# Fitting a helical minibinder to the phage packaging protein Nu1

This site on Nu1, a phage DNA packaging protein from Negativicutes, asks a binder to cover exposed aromatic and aliphatic side chains that sit among acids and bases. Covering the greasy surface releases water, but it can also strip water from the neighbouring charges, which then need partners.

The target sequence, possibly one domain of the protein, is: MAGEKSSRARVTEENKFIFSTADTCDFFQVSRETLSNWEKKGAPKAGRGKWNIKTLMEWKFDGRHTDSPGVRKLKAEAALKEIKKEQEAIRLAVQEGKFISVEQVTRELTRKLANLKKSMLAMGHLVASNLASLDMEAAEIAKAEVDKRVKEALTEMAEGRLYRGRTKKKEK

The starting binder, 67 residues in three helices, is: MLFYLLSKIFKAIEYVPEEDEEGLREIRSILEFLLENSDPFGGGDPRLRSVLEYLLEIVERRERRRR

Predicted structure:
């Protein structure tokens, strides 16, 4: 059976709206007691300590509104004003370049390391190509050795987290 | 920060009367802005983008239900 790869951080239709009880309380700005009361009133729960925010929002939209239409409009206007103030602050911060995405930095670093790997492995091929007319067996040995050492170096670099140590892996 | 902002947008959608075309359009505009600029706000959590997309879908459904 060719099972699905056990990939980390897979996002599926079901798990993309699944949040912890704490995050759910934070999203709806309610206490755990209030969220528990919602469950008693029929609010859907995805499992122990797991909540589907999409289905909760749908449940809230189907529920009764206690405020009059006029009060609802005033609350909507207040909420929109607050959101627009935050939107403007964010827009200005983006314009000034004050946000740097960790994802962007990680992606760029990963790409640069992949390019470095390709360049280093190309050296092995270049050496073999230049020697092949003279001694094919020697060319193959040289390429294999370069490739081996490049792979070892790149593996050590990927595993070498910041250790605050100097440049060497010293024994104590 | 985005999580709190999404909470406020949800409340605005909940409160806005179905007949308030201007309010719905304004919420839509804010959601479209956040989706266009989501990378700086979301910290890479795809679930937050999923919530943004669903909120936009809700607003679009309400706009279609108006005559």
């Amino acid at each position: 059976m060719a099972g699905e790869k056990s990939s980390r951080a897979r996002v599926t239709e079901e798990n993309k709206f699944i949040f912890s009880t704490a995050d759910t309380c934070d999203f709806f700005q309610v206490s755990r007691e209030t969220l528990s009361n919602w469950e008693k009133k029929g609010a859907p729960k995805a499992g122990r300590g797991k909540w589907n925010i999409k289905t909760l929002m749908e449940w809230k939209f189907d529920g009764r509104h206690t405020d009059s239409p006029g009060v609802r409009k005033l609350k909507a206007e207040a909420a929109l004003k607050e959101i627009k103030k935050e939107q403007e602050a964010i827009r200005l911060a983006v314009q000034e370049g004050k946000f740097i995405s960790v994802e962007q930095v990680t992606r760029e670093l990963t790409r640069k390391l992949a390019n470095l790997k390709k360049s280093m492995l190309a050296m092995g091929h270049l050496v073999a190509s230049n020697l092949a007319s003279l001694d094919m067996e020697a060319a193959e040995i040289a390429k294999a050795e370069v490739d081996k050492r490049v792979k070892e170096a790149l593996t050590e670099m990927a595993e070498g987290r910041l250790y605050r140590g100097r440049t060497k892996k010293k024994e104590k | 920060m985005l999580f709190y902002l999404l909470s406020k947008i949800f409340k605005a959608i909940e409160y806005v009367p179905e007949e308030d075309e201007e309010g719905l359009r304004e919420i839509r505009s804010i959601l479209e802005f956040l989706l266009e600029n989501s990378d700086p706000f979301g910290g890479g959590d795809p679930r937050l983008r999923s919530v943004l997309e669903y909120l936009l879908e809700i607003v679009e459904r309400r706009e279609r239900r108006r005559r």

Binder helices 1 and 3 meet a hydrophobic patch formed by the target's F17, F19, F27, F28, M57 and F61, while helices 1 and 2 lie against the target helix bearing A76, L80, I83 and I90. All structures and binding outcomes here are computed predictions, not measurements. Each step alters the working design, the best one so far, and is judged against it.

## Step 1: L55->R

Compared with the working design, the binder carrying L55->R shows a large loss of predicted affinity. The leucine, on helix 3, rests against target M57, and with arginine there is no reliable bound arrangement. The likely cause is a charge forced into the hydrophobic patch, and leucine stays.

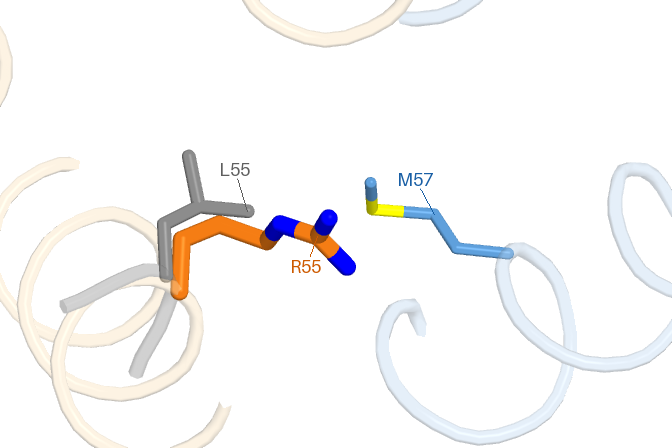
L55->R beside target M57, with the old side chain gray, the new one orange and the target's residues blue. Only one of the repeated predictions is pictured each time, with dashes for its possible hydrogen bonds; only those that persist from model to model count as bonds in the text.

## Step 2: K8->M and K11->N

The pair K8->M and K11->N is worth a look, because it impairs predicted binding. On helix 1, K8 touches target I83 and forms a salt bridge with target E82, while K11 only grazes target F28 and Q29. The variant cannot be placed with confidence and is dropped. Losing the bridge may matter, but neither change is isolated.

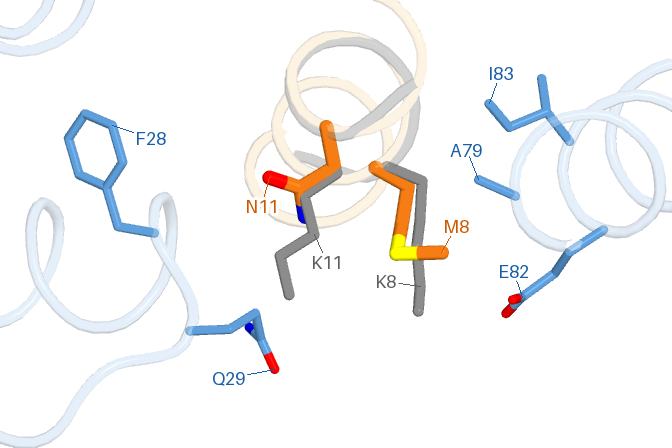
K8->M and K11->N, laid onto the earlier design's pose, near target F28, Q29, E82 and I83.

## Step 3: S7->R

Basically, S7->R pushes predicted binding upward. The serine, on helix 1, hydrogen-bonds to the backbone of target F27. Arginine instead engages target D26 through a salt bridge and a hydrogen bond to its backbone, and lies along target F27 and Q29. Its reach and charge probably suit this acidic rim. Farther off, binder Y15 and V16 gain backbone hydrogen bonds to target R72. R7 is carried forward.

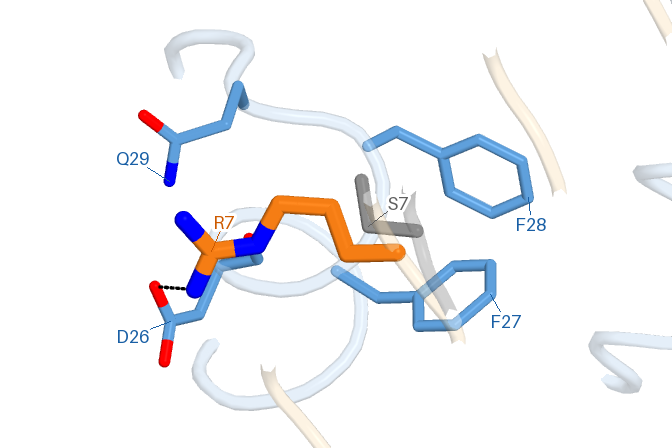
S7->R with target D26, F27, F28 and Q29.

## Step 4: K11->L and E26->N

Predicted affinity for the variant with K11->L and E26->N goes down. Binder L11 finds no lasting partner. On helix 2, N26 still touches target K84 but cannot form the glutamate's salt bridge, a plausible cost, and binder R7 loses its bond to the target backbone. Neither change is kept.

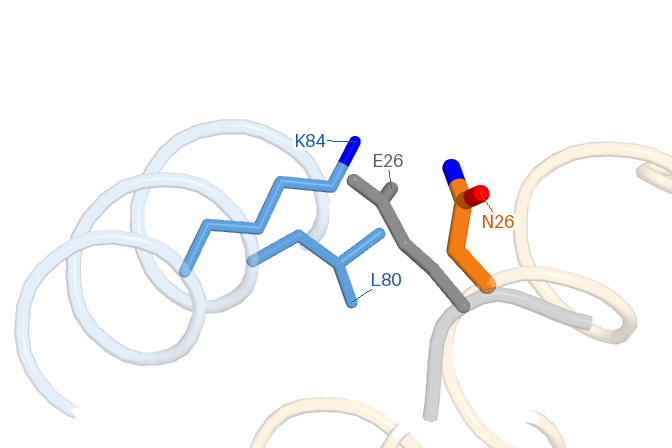
E26->N with target L80 and K84.

## Step 5: L6->I and P17->G

Against the working design, the binder carrying L6->I and P17->G loses predicted affinity. I6, on helix 1, makes fuller contact with target F27, but the loop glycine gives up the proline's contact with target K73, and binder V16 loses its bond to target R72. Glycine may leave this loop too flexible. Both changes are discarded.

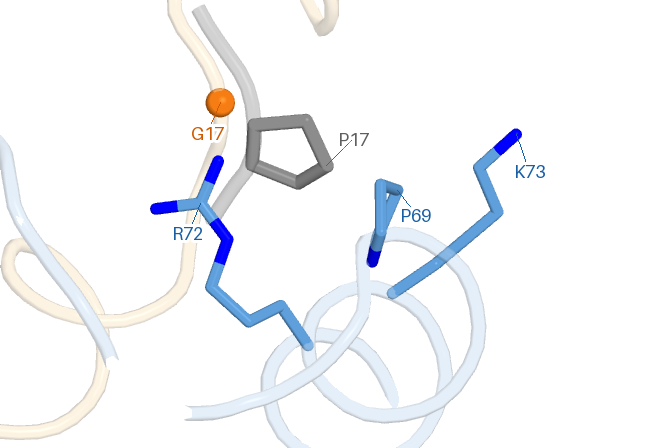
P17->G with target P69, R72 and K73.

## Step 6: E14->N

E14->N deserves a look, because it weakens modelled binding. The asparagine, on helix 1, stays against target F61 but forfeits the salt bridge to target K60. Its backbone gains a hydrogen bond to target R72 as binder Y15 and V16 lose theirs. The negative charge appears useful here, and glutamate remains.

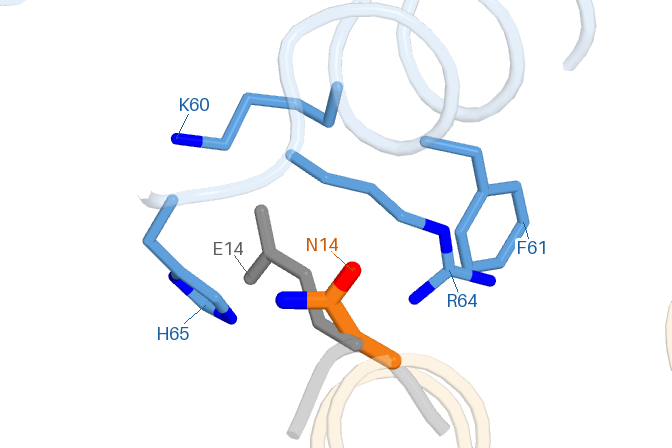
E14->N with target K60 and F61.

## Step 7: Y15->N and F33->Y

Together, Y15->N and F33->Y push predicted binding downward. At the end of helix 1, N15 still meets target K75 and A76, but it and binder V16 no longer bond to target R72. On helix 2, Y33 trades target Q87, I90 and R91 for V94. Either disturbance could be responsible, and the pair is set aside.

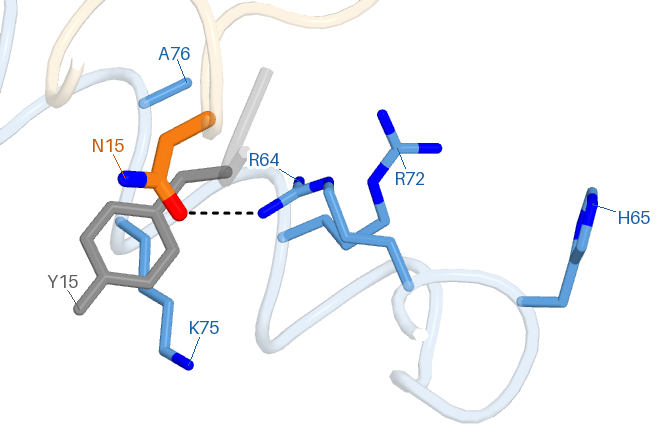
Y15->N with target R72, K75 and A76.

## Step 8: Y54->F

Predicted affinity for the Y54->F variant stays about the same. This helix 3 ring still lies against target F17, K54, M57 and E58, losing only the hydrogen bond to E58. The hydroxyl therefore seems to add little. The working design keeps tyrosine.

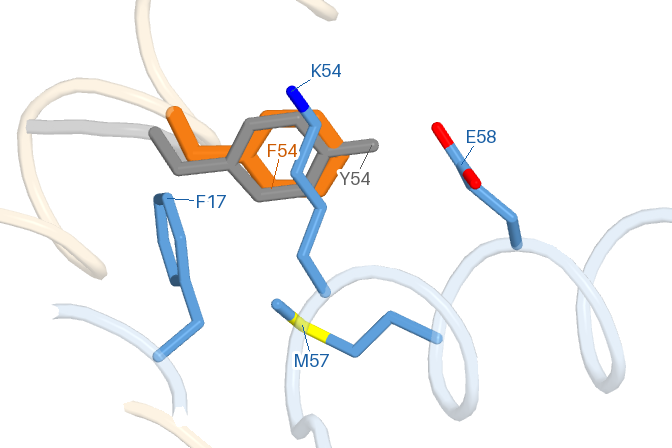
Y54->F with target F17, K54, M57 and E58.

## Step 9: F10->W and F33->Y

Relative to the working design, the binder with F10->W and F33->Y shows lower computed affinity. W10, on helix 1, keeps target F28, M57, K60 and F61 but loses F27, while Y33 retains only target R91. Hydrogen bonds to target D26 and R72 also disappear, so the larger rings may shift the binder. Y33 is shared with step 7 but is not tested alone. Neither change survives.

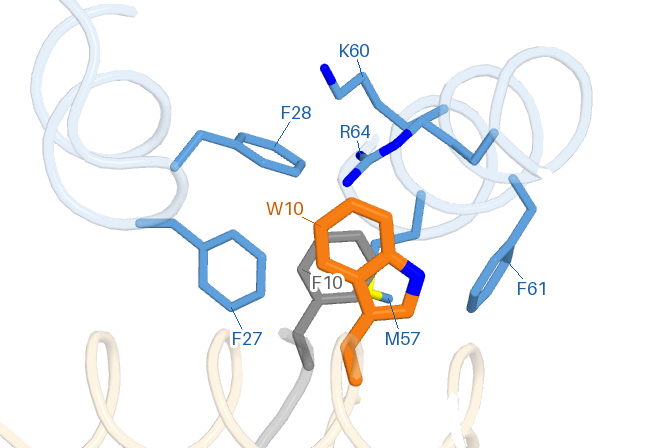
F10->W with target F27, F28, M57, K60 and F61.

## Step 10: L48->K

L48->K is worth noting, because it impairs predicted binding. Either side chain reaches target F19 from helix 3, but lysine is presumably a poorer cover for that ring. Some packing appears elsewhere, while binder R7 and Y15 lose hydrogen bonds to target D26 and R72, respectively. Leucine is retained.

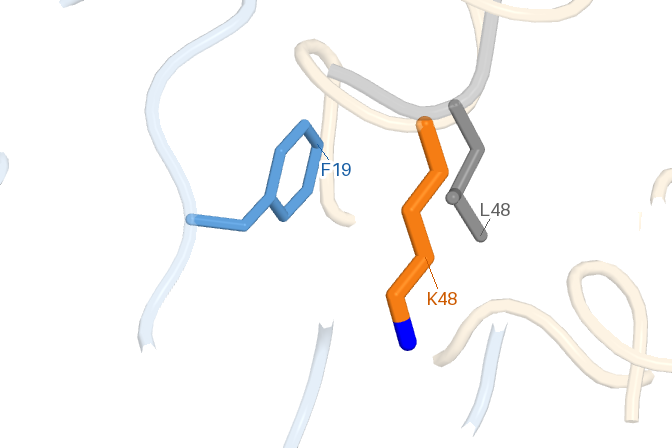
L48->K with target F19.

## Step 11: I13->F and D45->L

Basically, I13->F and D45->L push predicted binding sharply downward. I13, on helix 1, sits against target F61, whereas the binder's loop residue D45 only brushes target F19. The variant has no dependable placement and is rejected. Crowding at F61 is one possibility, and a loop unsettled by losing its aspartate is another.

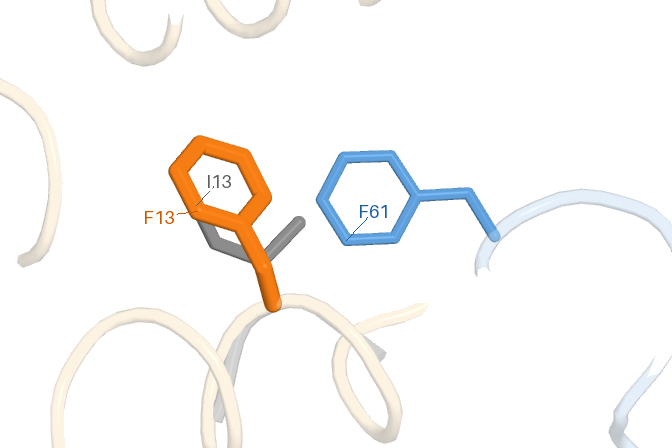
I13->F with target F61.

## Step 12: I27->F and I58->R

Predicted affinity with I27->F and I58->R is essentially unchanged. The new helix 2 ring meets target L80 as isoleucine does, and R58, on helix 3, exchanges contact with target F61 for a salt bridge to target D62. Among other shifts, binder F10 loses target F27 and F28. Gains and losses may cancel, and the pair is not adopted.

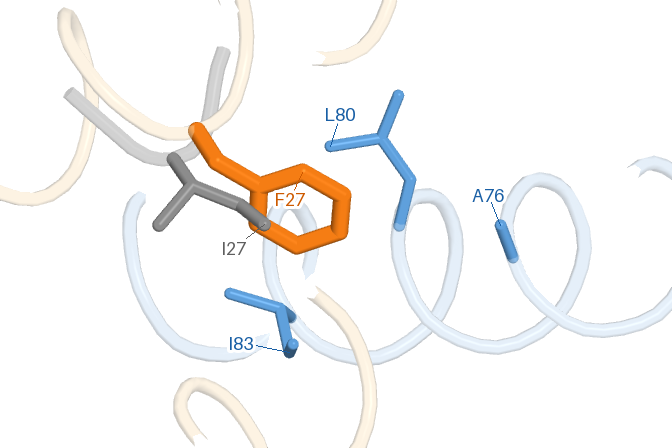
I27->F with target A76, L80 and I83.

## Step 13: K8->R and G23->L

Compared with the working design, the binder carrying K8->R and G23->L gains predicted affinity. R8 touches target I83 just as lysine does. On helix 2, the glycine hardly reaches target L80, whereas leucine lies against target E77, and binder L5 also picks up target I83. Added packing or a steadier helix could explain the gain, though credit cannot be divided. Both changes are carried forward.

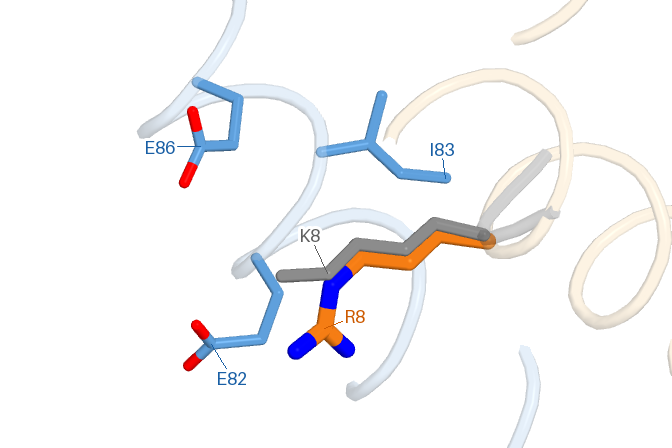
K8->R with target E82, I83 and E86.

## Step 14: R8->Y

R8->Y merits a look, because it weakens predicted binding. Tyrosine keeps target I83 and adds target A79 and E82, so the contacts alone do not explain the loss. A positive charge near target E82 and E86 may help even without a steady salt bridge. Arginine stays.

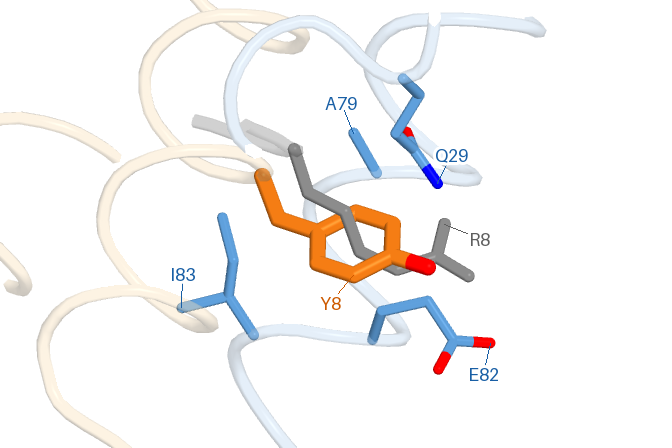
R8->Y with target A79, E82 and I83.

## Step 15: Y15->L

In effect, Y15->L leaves predicted binding where it is. Leucine preserves both the packing against target K75 and A76 and the backbone hydrogen bond to target R72, which the asparagine variant of step 7 lacks. Nonpolar bulk may be enough here. The working design is unchanged.

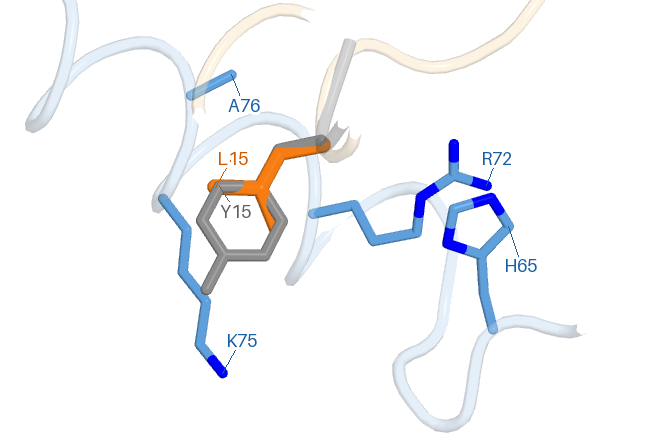
Y15->L with target R72, K75 and A76.

## Step 16: I58->R and R66->A

Predicted affinity for the variant with I58->R and R66->A goes up. This time binder R58 bridges to target D62 while staying against target F61. Binder Y54 also reaches that ring, and binder E14 gains a backbone hydrogen bond to target R72. Position 66, late in helix 3, has no lasting target contact in either form. Arginine 58 offers the visible explanation, but step 12 suggests that its value depends on context. Both changes join the working design.

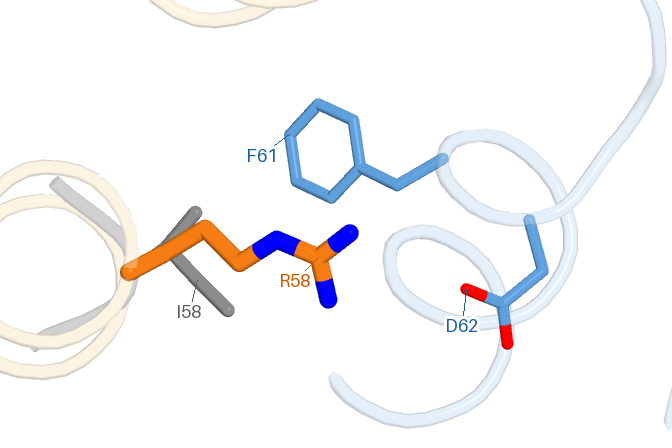
I58->R with target F61 and D62.

## Step 17: K11->E and V51->I

Against the working design, the binder carrying K11->E and V51->I shows reduced predicted affinity. E11 now touches target F61, and I51, on helix 3, meets target F17 and F19 as valine does. Binder R47 gains a salt bridge to target D23, but binder Y4 and R7 lose their polar links to target D26, which may cost more. The pair is dropped.

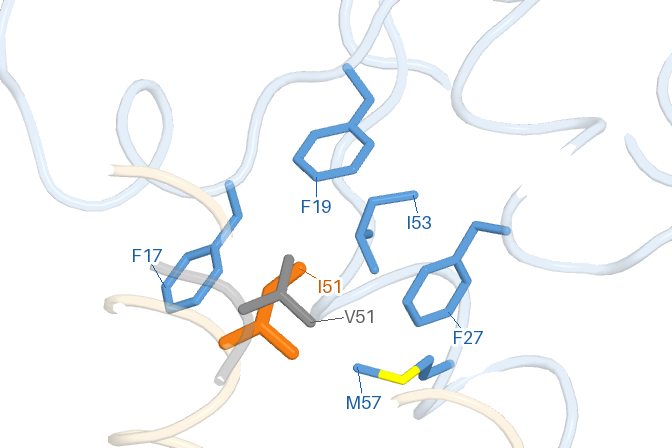
V51->I with target F17, F19 and F27.

## Step 18: L6->I and Y54->E

The pair L6->I and Y54->E is worth a look, because it severely impairs predicted binding. I6 again meets target F27. The glutamate forms a salt bridge with target K54 but abandons target M57, E58 and F61, and the polar links to target D26 go too. Replacing a ring with a charge on the hydrophobic patch is the likelier culprit, though I6 may contribute. Neither is kept.

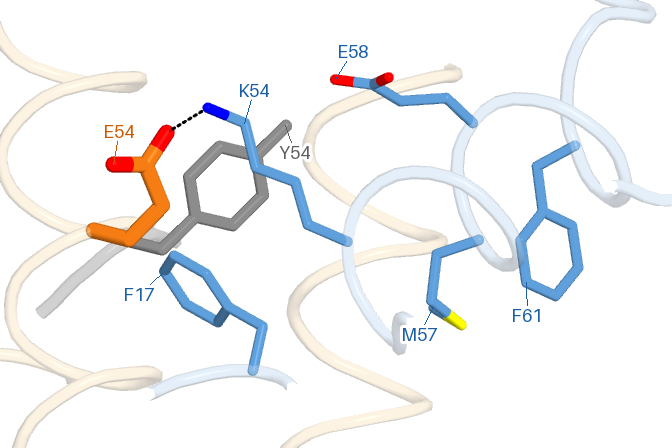
Y54->E with target F17, K54, M57, E58 and F61.

## Step 19: Y54->F

Basically, Y54->F again leaves predicted binding about level. Phenylalanine keeps all the tyrosine's packing partners, now including target F61. Elsewhere, binder L23 gains target K73 and binder Y4 loses its bond to target D26. The ring again seems to matter more than the hydroxyl, and tyrosine remains.

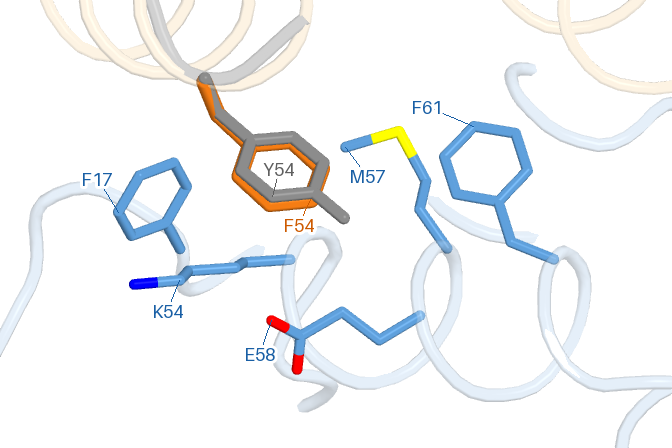
Y54->F with target F17, K54, M57, E58 and F61.

## What this target wants from a binder

The best design is that of step 16, carrying S7->R, K8->R, G23->L, I58->R and R66->A. Its interface is modelled with confidence, and its predicted binding is far better than that of the start.

Its sequence is: MLFYLLRRIFKAIEYVPEEDEELLREIRSILEFLLENSDPFGGGDPRLRSVLEYLLERVERRERRAR

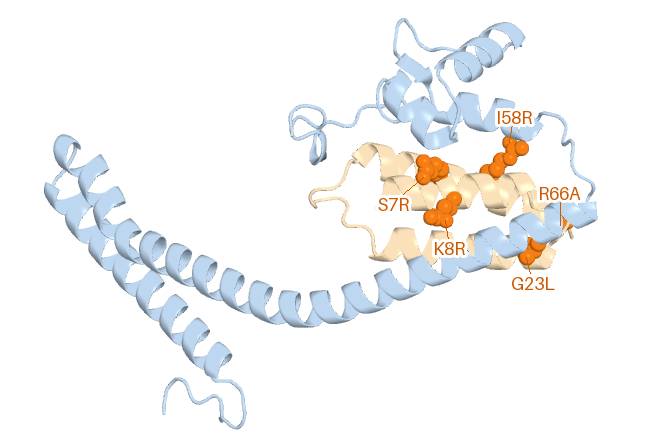
The final complex, with the target pale blue, the binder pale orange and the side chains that differ from the start as orange spheres.

The predictions favor a nonpolar centre, with binder F10, I13, L48, V51, Y54 and L55 covering the target's phenylalanines and M57. Position 54 does equally well with tyrosine or phenylalanine. Along the target helix, binder L23, I27, I30 and F33 supply packing, position 15 accepts tyrosine or leucine, and the backbone just before binder P17 holds target R72.

Around that centre they favor complementary charges: binder R7 at target D26 and binder E14 at target K60, with arginine preferred to tyrosine at position 8. Binder E26 at target K84 and binder R58 at target D62 fit the same pattern, although their evidence comes from paired changes.

They disfavor charges at binder positions 48 and 55, and probably 54, as well as removing the rim's salt bridges. Less certainly, they argue against larger rings at 10 and 13, glycine at 17 and tyrosine at 33. Extra contacts alone do not ensure better predicted binding, especially when they come at the expense of the links to target D26 and R72.